Side-chain substitutions in a minibinder against a FeoA-like domain

The target was a ferrous iron transporter FeoA-like domain-containing protein from Enterococcaceae.

Target sequence: MEKLAEVAPNQTFVVKKVAAPTEVQKHLQNLGLLPGSQVVLLKSKGLDGIVLVQNARLALDQSLLAAILVEPAAEKGEILSLDQLTVGDKGKVIKIFGEGAVKRRLMDMGLTKNVLLTVRKLAPLGDPIEINLRGYELSLRKSEAEYILVTLIKEG

Starting binder sequence: GVSEKELKEVLKFFEENKDEFYKKIRKSIKEDDDGDPIIYISKDTYKGMRYLKEKLEKNGIKVSKEVLLEAYSQFFIFAIKEIIKEKRKKNQ

The two are predicted to dock like this:
């Protein structure tokens, strides 16, 4: 088990234990943060981290992030950053993180909420990443793809 | 469990004073650069529970800590949904 405060961002983990005070634990449970839930640490900067759980975005302080114990998901998680997808994977854009010109460029290229994409090619070092988006091919650097959070669309 | 009668009484108090409570709960809801809500929860979020219990007692409502927590948690979730809904209507 690992502390949520210490895990890699933009990867899916499963909550195993919430060692917070009962009052806070009840609130977190009602917001969907309880054992068995999938969570993604989106940003851990300064005193707070932003956590995605079920469709809620929670800003939790470091003491709460340290009190939430997690394990890596057994399967490739439902929610990943684009740089973690492999050839043939399909995803639906949840959000682009970051600020400034990089975010604006990505959004101008059509990487906006709910857009479907497919990973077409990966260079040997994982950079660049070629995707198909609305029928067009785009090449992204790994550093750009790290800003793009997607829901993995599973075959089935 | 939690007494349904006591829970209803506390929830009614929250509803009758909802403008005051919504003002505080709105401070827990921020938006990111895209306008998506972020709900702030800290270990300090519940430091005011004693204050809330005292306020209820001044208004003739004496309930256990467990009842108060359940009522506030239910009210908080409802208020969050209402506040987000209001923001979406304004932006349409």
């Amino acid at each position: 088990m690992e502390k949520l405060a210490e895990v890699a961002p933009n990867q899916t983990f499963v909550v195993k234990k919430v060692a917070a005070p009962t009052e806070v634990q009840k609130h977190l449970q009602n917001l969907g943060l309880l054992p068995g839930s999938q969570v993604v640490l989106l940003k851990s900067k300064g005193l707070d981290g932003i956590v995605l759980v079920q469709n809620a975005r929670l800003a939790l302080d470091q003491s709460l992030l340290a009190a939430i114990l997690v394990e890596p998901a057994a399967e490739k998680g439902e929610i990943l950053s684009l740089d973690q997808l492999t050839v043939g994977d399909k995803g639906k854009v949840i959000k682009i993180f970051g600020e400034g010109a990089v975010k604006r460029r990505l959004m101008d290229m059509g990487l906006t909420k709910n857009v479907l994409l497919t990973v077409r090619k990966l260079a040997p070092l994982g950079d660049p990443i070629e995707i198909n988006l609305r029928g067009y091919e785009l090449s992204l650097r790994k550093s750009e793809a790290e800003y793009i959070l997607v829901t993995l669309i599973k075959e089935g | 469990g939690v007494s349904e009668k006591e829970l209803k009484e506390v929830l009614k108090f929250f509803e009758e004073n909802k403008d005051e409570f919504y003002k505080k709960i709105r401070k827990s809801i921020k938006e990111d650069d895209d306008g998506d809500p972020i709900i702030y929860i800290s270990k300090d979020t519940y430091k005011g529970m004693r204050y809330l219990k005292e306020k209820l007692e001044k208004n003739g409502i004496k309930v256990s800590k467990e009842v108060l927590l359940e009522a506030y948690s239910q009210f908080f979730i409802f208020a969050i949904k209402e506040i987000i809904k209001e923001k979406r209507k304004k932006n349409q």

All structures and binding outcomes described here were predicted by computation, and none was measured.

In the first round, the V2I, M49I, F76H form of the binder was predicted to grip the target more tightly than the starting design. Binder residue 2 made no steady contact in either form, and Ile49, in the second helix, only grazed target Glu23. In the third helix, His76 lay against target His27 as Phe76 had, but offered a ring capable of hydrogen bonding. Binder Lys30 and Asp33 also gained contacts with the target loop at Leu47 and Ser44. No single substitution could be credited, and all three entered the template, the best design so far.

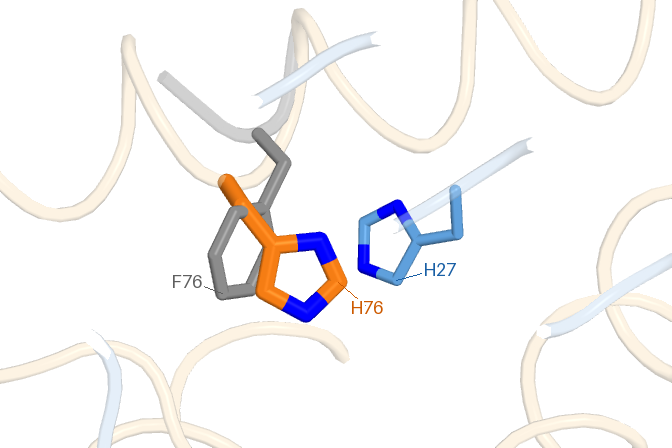
F76H beside target His27, with the old binder laid onto the new pose, the old side chain gray, the new one orange and target residues blue. Throughout, dashed lines are the polar contacts of just the one model drawn; the text follows the consensus of the predictions, so the two can differ.

The next round made K30P, D33I and E66D, which sharply reduced predicted binding. Binder Lys30 had rested on target Leu47, Asp33 had hydrogen-bonded to Ser44 and the Lys45 backbone, and Glu66 had paired with Lys26. The variant could not be placed reliably. Proline may have disturbed the binder's first strand, and isoleucine cannot supply aspartate's side-chain hydrogen bonds.

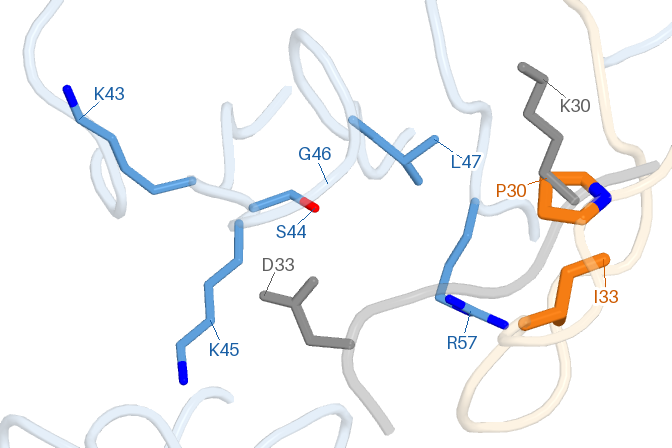
D33I and K30P, overlaid on the earlier pose, near target Lys43 to Leu47 and Arg57.

With D34Q, S42N and E66Y, predicted affinity sank far below the template's. Binder Asp34, in a loop, had formed salt bridges with target Lys95, Lys103 and Lys113, whereas Gln34 held no steady contact. Asn42 lost the serine's contact with target Asp61, and Tyr66 merely leaned on Lys26. The pose shifted, perhaps because two carboxylates facing lysines had been removed.

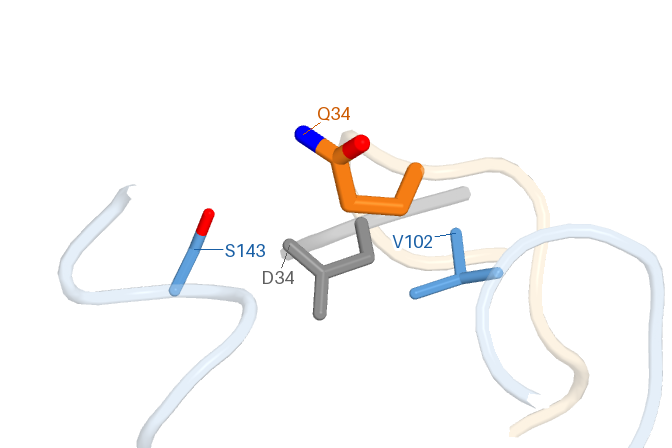
D34Q with target Val102 and Ser143, the old binder laid onto the new pose.

Once I38Y, E70A and Y72R were made, the binder was expected to hold the target far more loosely. Ile38, on its second strand, had nestled among target Ile50, Arg57, Leu58 and Ala59. In the third helix, Tyr72 had lain against target His27 and Glu70 had brushed Asn30. No dependable pose emerged. Crowding by Tyr38 and loss of the ring at 72 were both plausible causes.

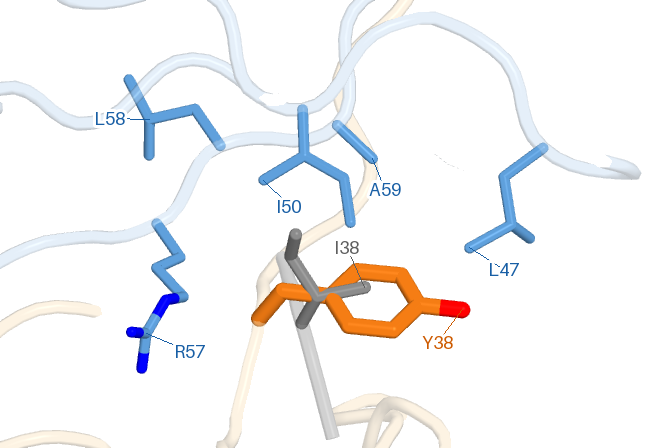
I38Y among target Leu47, Ile50 and Arg57 to Ala59.

D33Q, P37E and I41L left predicted affinity about unchanged. Binder Gln33 gave up the hydrogen bonds to the Ser44 loop, and Glu37 lost the backbone hydrogen bond to target Arg57. Leu41 kept the backbone pairing with Ala59 and Asp61 but, of isoleucine's nonpolar partners, retained only Leu60. New salt bridges from binder Asp36 to target Arg57 and Lys95 may have compensated. The template was kept.

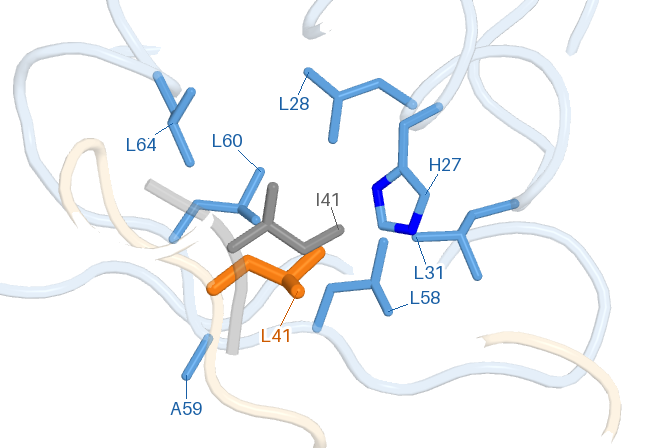
I41L among target His27, Leu28, Leu31, Leu58 to Leu60 and Leu64.

The I38M, E70D form was modelled as gripping much less tightly. Binder Met38 still reached target Ile50, Arg57 and Ala59 but no longer Leu58, while Asp70 brushed Asn30 as the glutamate had. Contacts with the target's Ser44 loop also lapsed. Flexible methionine may have fitted the strand less well than branched isoleucine, and aspartate is a poorer helix former than glutamate, but these small changes did not clearly explain so large a loss.

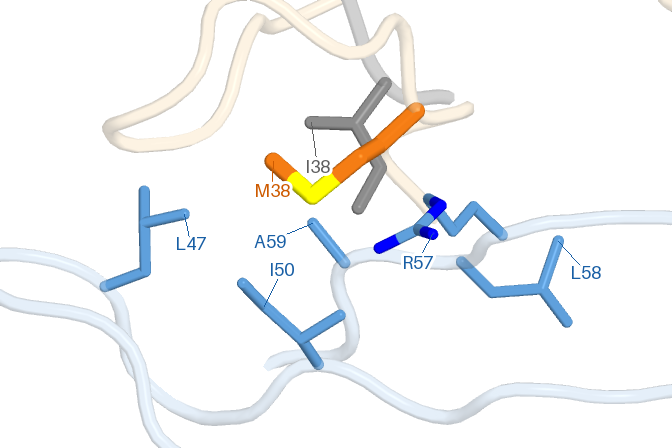
I38M among target Leu47, Ile50 and Arg57 to Ala59.

The effect of D32E and L69I on computed binding was a steep reduction. Glu32, on the binder's first strand, kept the salt bridge to target Arg57 and added one to Lys95. Ile69, in the third helix, still met Glu23 and Lys26 but lost a backbone hydrogen bond to Asn30. Binder Asp33 left Ser44 for Lys103. The additional ion pairs evidently did not secure a better fit.

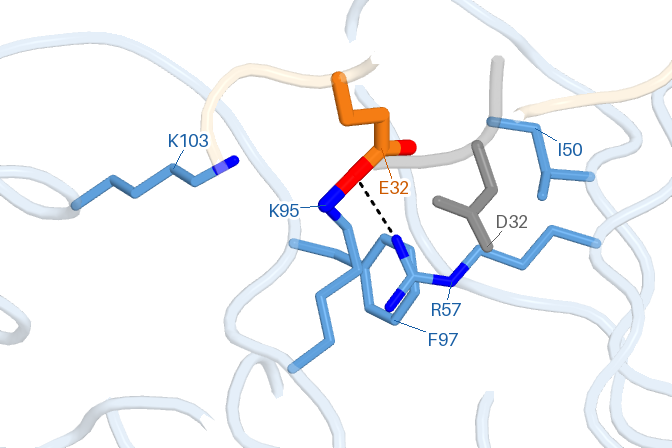
D32E with target Ile50, Arg57, Lys95, Phe97 and Lys103, the old binder laid onto the new pose.

The predicted affinity of the E31D, D33N variant fell far below that of the template. Binder Glu31 had only skimmed target Leu47, whereas Asp33 had been hydrogen-bonded to the adjoining loop. No reliable pose was found. Asparagine removed a charge beside target Lys45, but neutral Gln33 had been tolerated in another combination, so the poor strand propensity of Asp31 may also have mattered.

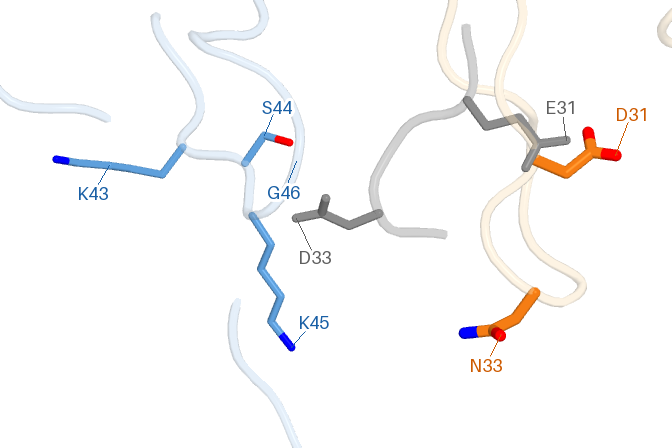
D33N and E31D, overlaid on the earlier pose, near target Lys43 to Gly46.

Once E31Y and H76Y were made, the binder was predicted to grip about as tightly as the template, which was retained. Binder Tyr31 found no steady partner, and Tyr76 lay against target His27 just as histidine had. The Asp33 contacts with target Ser44 disappeared, while binder Asp36 and Glu70 gained salt bridges to Lys95 and Lys26. Position 76 thus seemed to accept more than one polar ring.

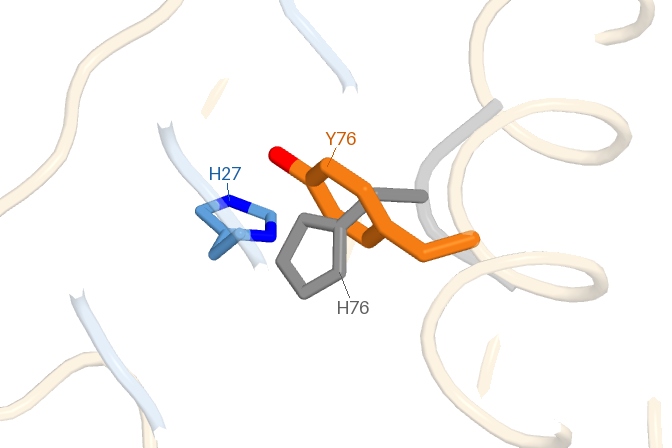
H76Y beside target His27, the old binder laid onto the new pose.

D33V and I39K lowered predicted affinity greatly. Ile39, on the binder's second strand, had touched target Leu31 and paired its backbone with Ala59. The variant had no trustworthy pose. Lysine probably brought a charge into a nonpolar part of the interface, while Val33 could not reproduce the side-chain hydrogen bonds to the Ser44 loop.

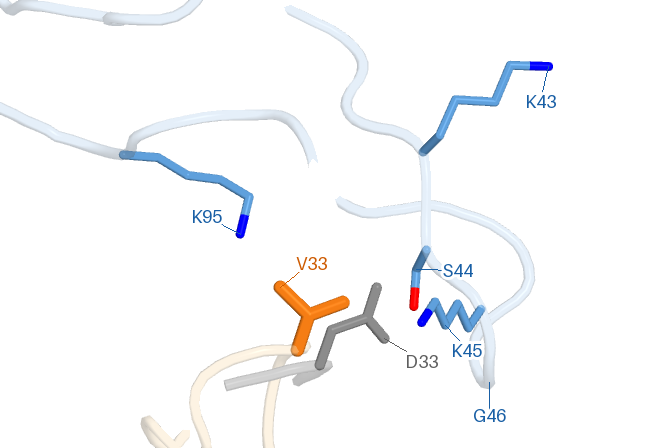
D33V, overlaid on the earlier pose, near target Lys43 to Gly46 and Lys95.

The D36E, K43S form was predicted to grip the target more tightly. On the binder's second strand, Glu36 exchanged a salt bridge to target Lys113 for glancing contacts with Arg57 and Lys113. Ser43, in the following loop, kept the backbone hydrogen bond to Asp61, and binder Ile39 gained contact with Leu58. The strand may have seated better, although the contacts gave little explanation. Both substitutions were carried into the template.

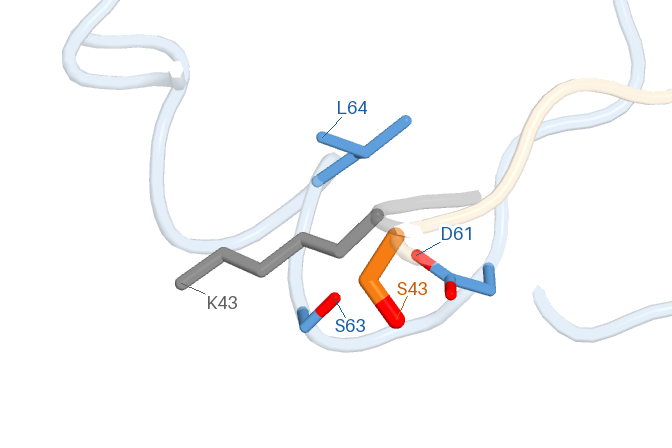
K43S near target Asp61, Ser63 and Leu64.

What Y46L, S73N and I77M did to modelled binding was to reduce it severely. Leu46, in the binder's second helix, gained contacts with target Pro21, Glu23 and Val24. In the third helix, however, Asn73 lost the serine's hydrogen bonds to His27 and Asn30, and Met77 lost the isoleucine's contact with Leu31. The hydrogen bond from binder His76 to His27 went too, suggesting that the two helices no longer fitted closely.

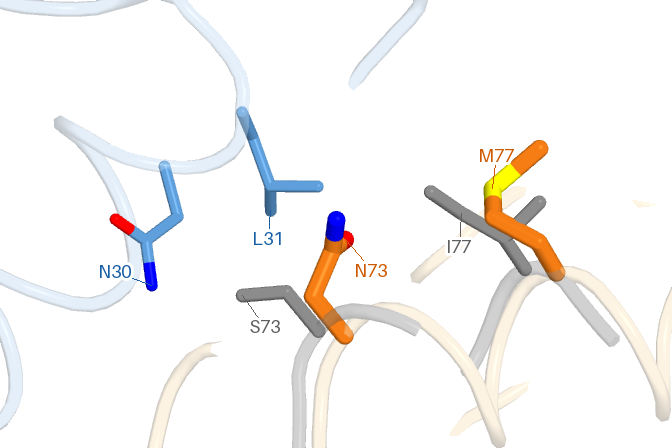
S73N and I77M near target Asn30 and Leu31, the old binder laid onto the new pose.

With D33E and P37K, predicted affinity dropped far below the template's. Binder Glu33 left the Ser44 loop for salt bridges with target Lys95 and Lys103. Lys37 lost the backbone hydrogen bond to Arg57, and Ile39 parted from Leu31. Since glutamate at 37 had lost the same bond without an overall penalty, a positive charge beside Arg57 was a possible cause.

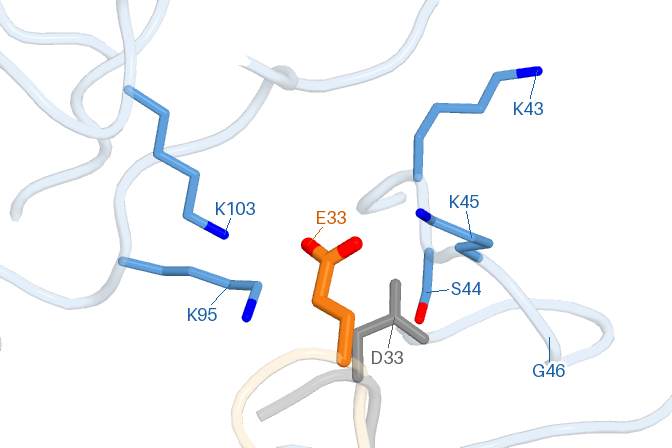
D33E with target Lys43 to Gly46, Lys95 and Lys103.

Once S43K, K65R and E70D were made, the expected grip was much looser. The restored binder Lys43 only grazed target Asp61, without the backbone hydrogen bond. Arg65, in the third helix, kept the salt bridge to Glu23 but not the close packing, and Asp70 still brushed Asn30. Contacts with the Ser44 loop were lost as well. Lysine had made the Asp61 bond in earlier designs, so it could not simply be blamed.

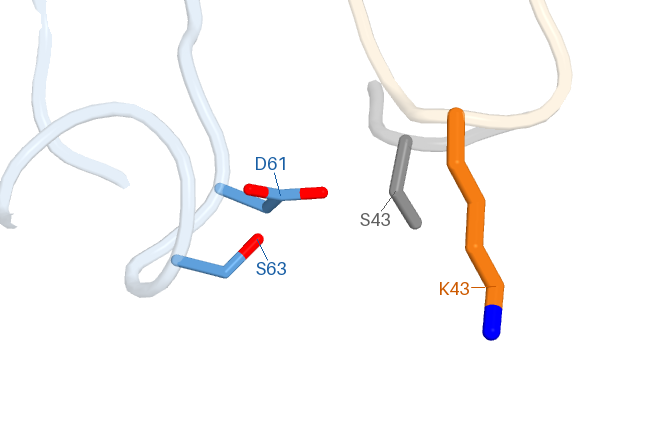
S43K near target Asp61 and Ser63.

D33E and G48E lowered predicted affinity. Binder Glu33 only skimmed target Lys45 and Gly98, while position 48, in the second helix, made no steady contact before or after. The contact of binder Ile39 with Leu58 and the hydrogen bond of His76 to His27 also lapsed. Glutamate kept aspartate's charge but was apparently too long for the same loop geometry.

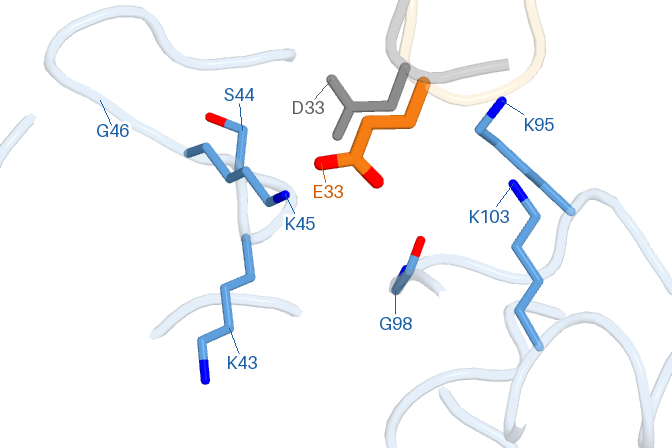
D33E with target Lys43 to Gly46, Lys95, Gly98 and Lys103.

The D33E, I38W, T45L form was predicted to grip far less tightly. Thr45, in the binder's second helix, had lightly touched target Val24 and His27, and Ile38 had occupied the site beside Ile50 and Ala59. No reliable pose resulted. Because Glu33 had allowed a pose in other variants, bulky Trp38 was the likelier obstacle, though Leu45 could not be excluded.

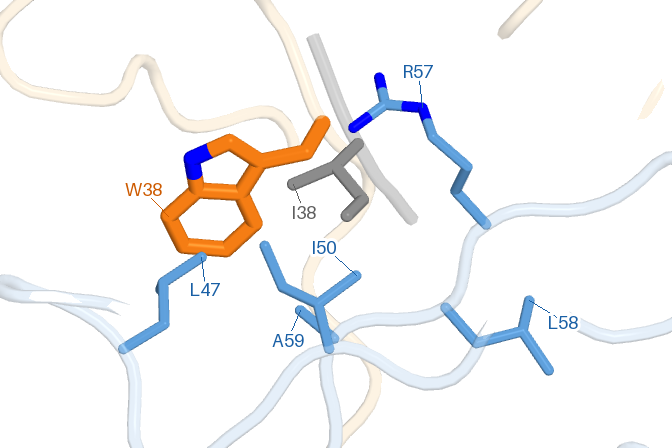
I38W, overlaid on the earlier pose, among target Leu47, Ile50 and Arg57 to Ala59.

The effect of I38W, Y40L and E70T on computed binding was a large reduction. Binder Tyr40 had lain across target Ala59 and Asp61, on the same face of the strand as Ile38, and Glu70 had been peripheral. The variant could not be placed with confidence. This was true whenever position 38 was aromatic, which suggested that a large ring obstructed strand pairing.

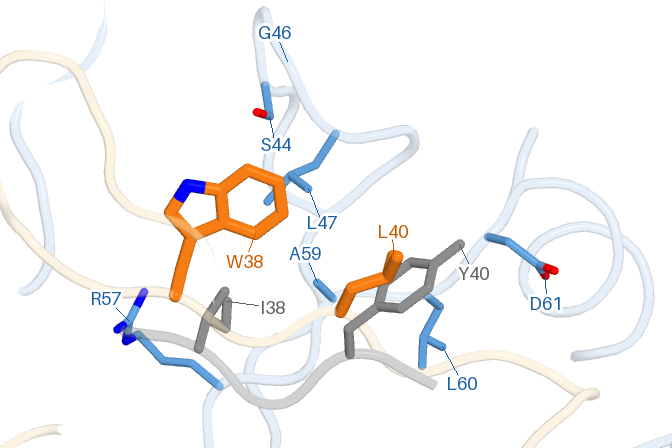
I38W and Y40L, overlaid on the earlier pose, near target Ser44, Leu47, Arg57 and Ala59 to Asp61.

The predicted affinity of the D32L, E36D, E70I variant sank far below the template's. Binder Leu32 traded the salt bridge to target Arg57 for nonpolar contact with Leu47 and Ile50, and Asp33 lost its hydrogen bonds to Ser44 and Lys45. Asp36 only grazed Arg57, and Ile70 grazed Asn30. The new packing apparently did not repay the polar losses.

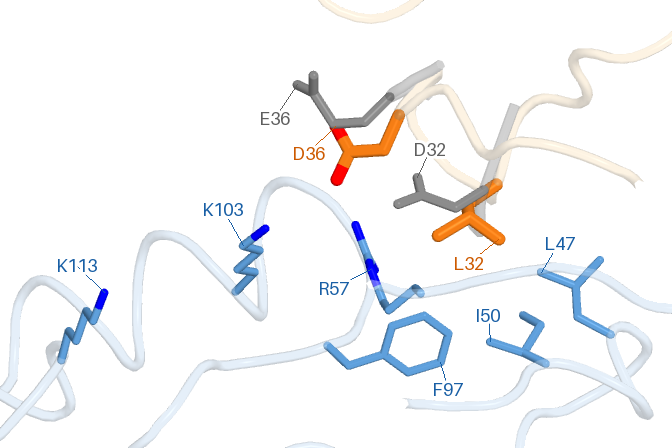
D32L and E36D near target Leu47, Ile50, Arg57, Phe97, Lys103 and Lys113.

The best design overall carried V2I, D36E, K43S, M49I and F76H, and was predicted to bind far better than the starting binder, with a confidently modelled interface.

Final binder sequence: GISEKELKEVLKFFEENKDEFYKKIRKSIKEDDDGEPIIYISSDTYKGIRYLKEKLEKNGIKVSKEVLLEAYSQFHIFAIKEIIKEKRKKNQ

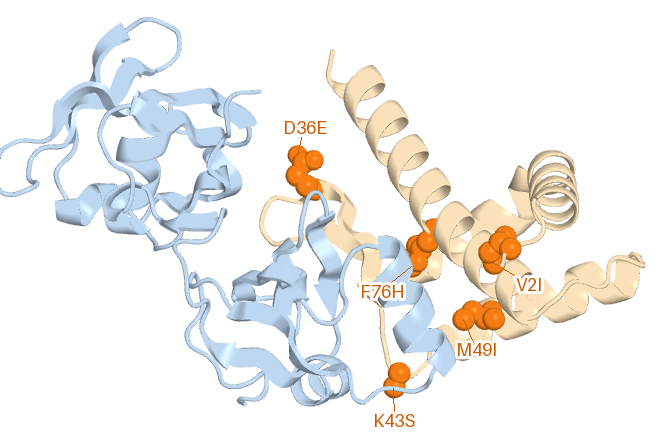
The final complex, with the target pale blue, the binder pale orange and side chains that differ from the start as orange spheres.

The predictions favored a binder whose second strand paired with target Arg57 to Asp61. They favored compact aliphatic side chains there: isoleucine at 38 against Ile50 and Ala59, isoleucine at 39 against Leu31 and Leu58, and isoleucine or perhaps leucine at 41 against Leu60. Tyr40 and Ser43 completed the contact at Asp61. Just before this strand, the preferred residues were Asp32 facing target Arg57, Asp33 at Ser44 and Lys45, and Asp34 facing Lys113, although the Asp33 contacts were sometimes dispensable.

Against the target helix from Glu23 to Leu31, the predictions favored Lys65 at Glu23, Leu69 at Glu23 and Lys26, a small hydrogen-bonding Ser73 at His27 and Asn30, Tyr72 and a polar ring at 76 beside His27, and Ile77 at Leu31. They disfavored variants with aromatics or methionine at 38, lysine at 37 or 39, nonpolar residues or glutamate at 33, or a replacement for Glu70, despite its slight contact. No substitution was tested alone, so each preference remained an inference from combinations.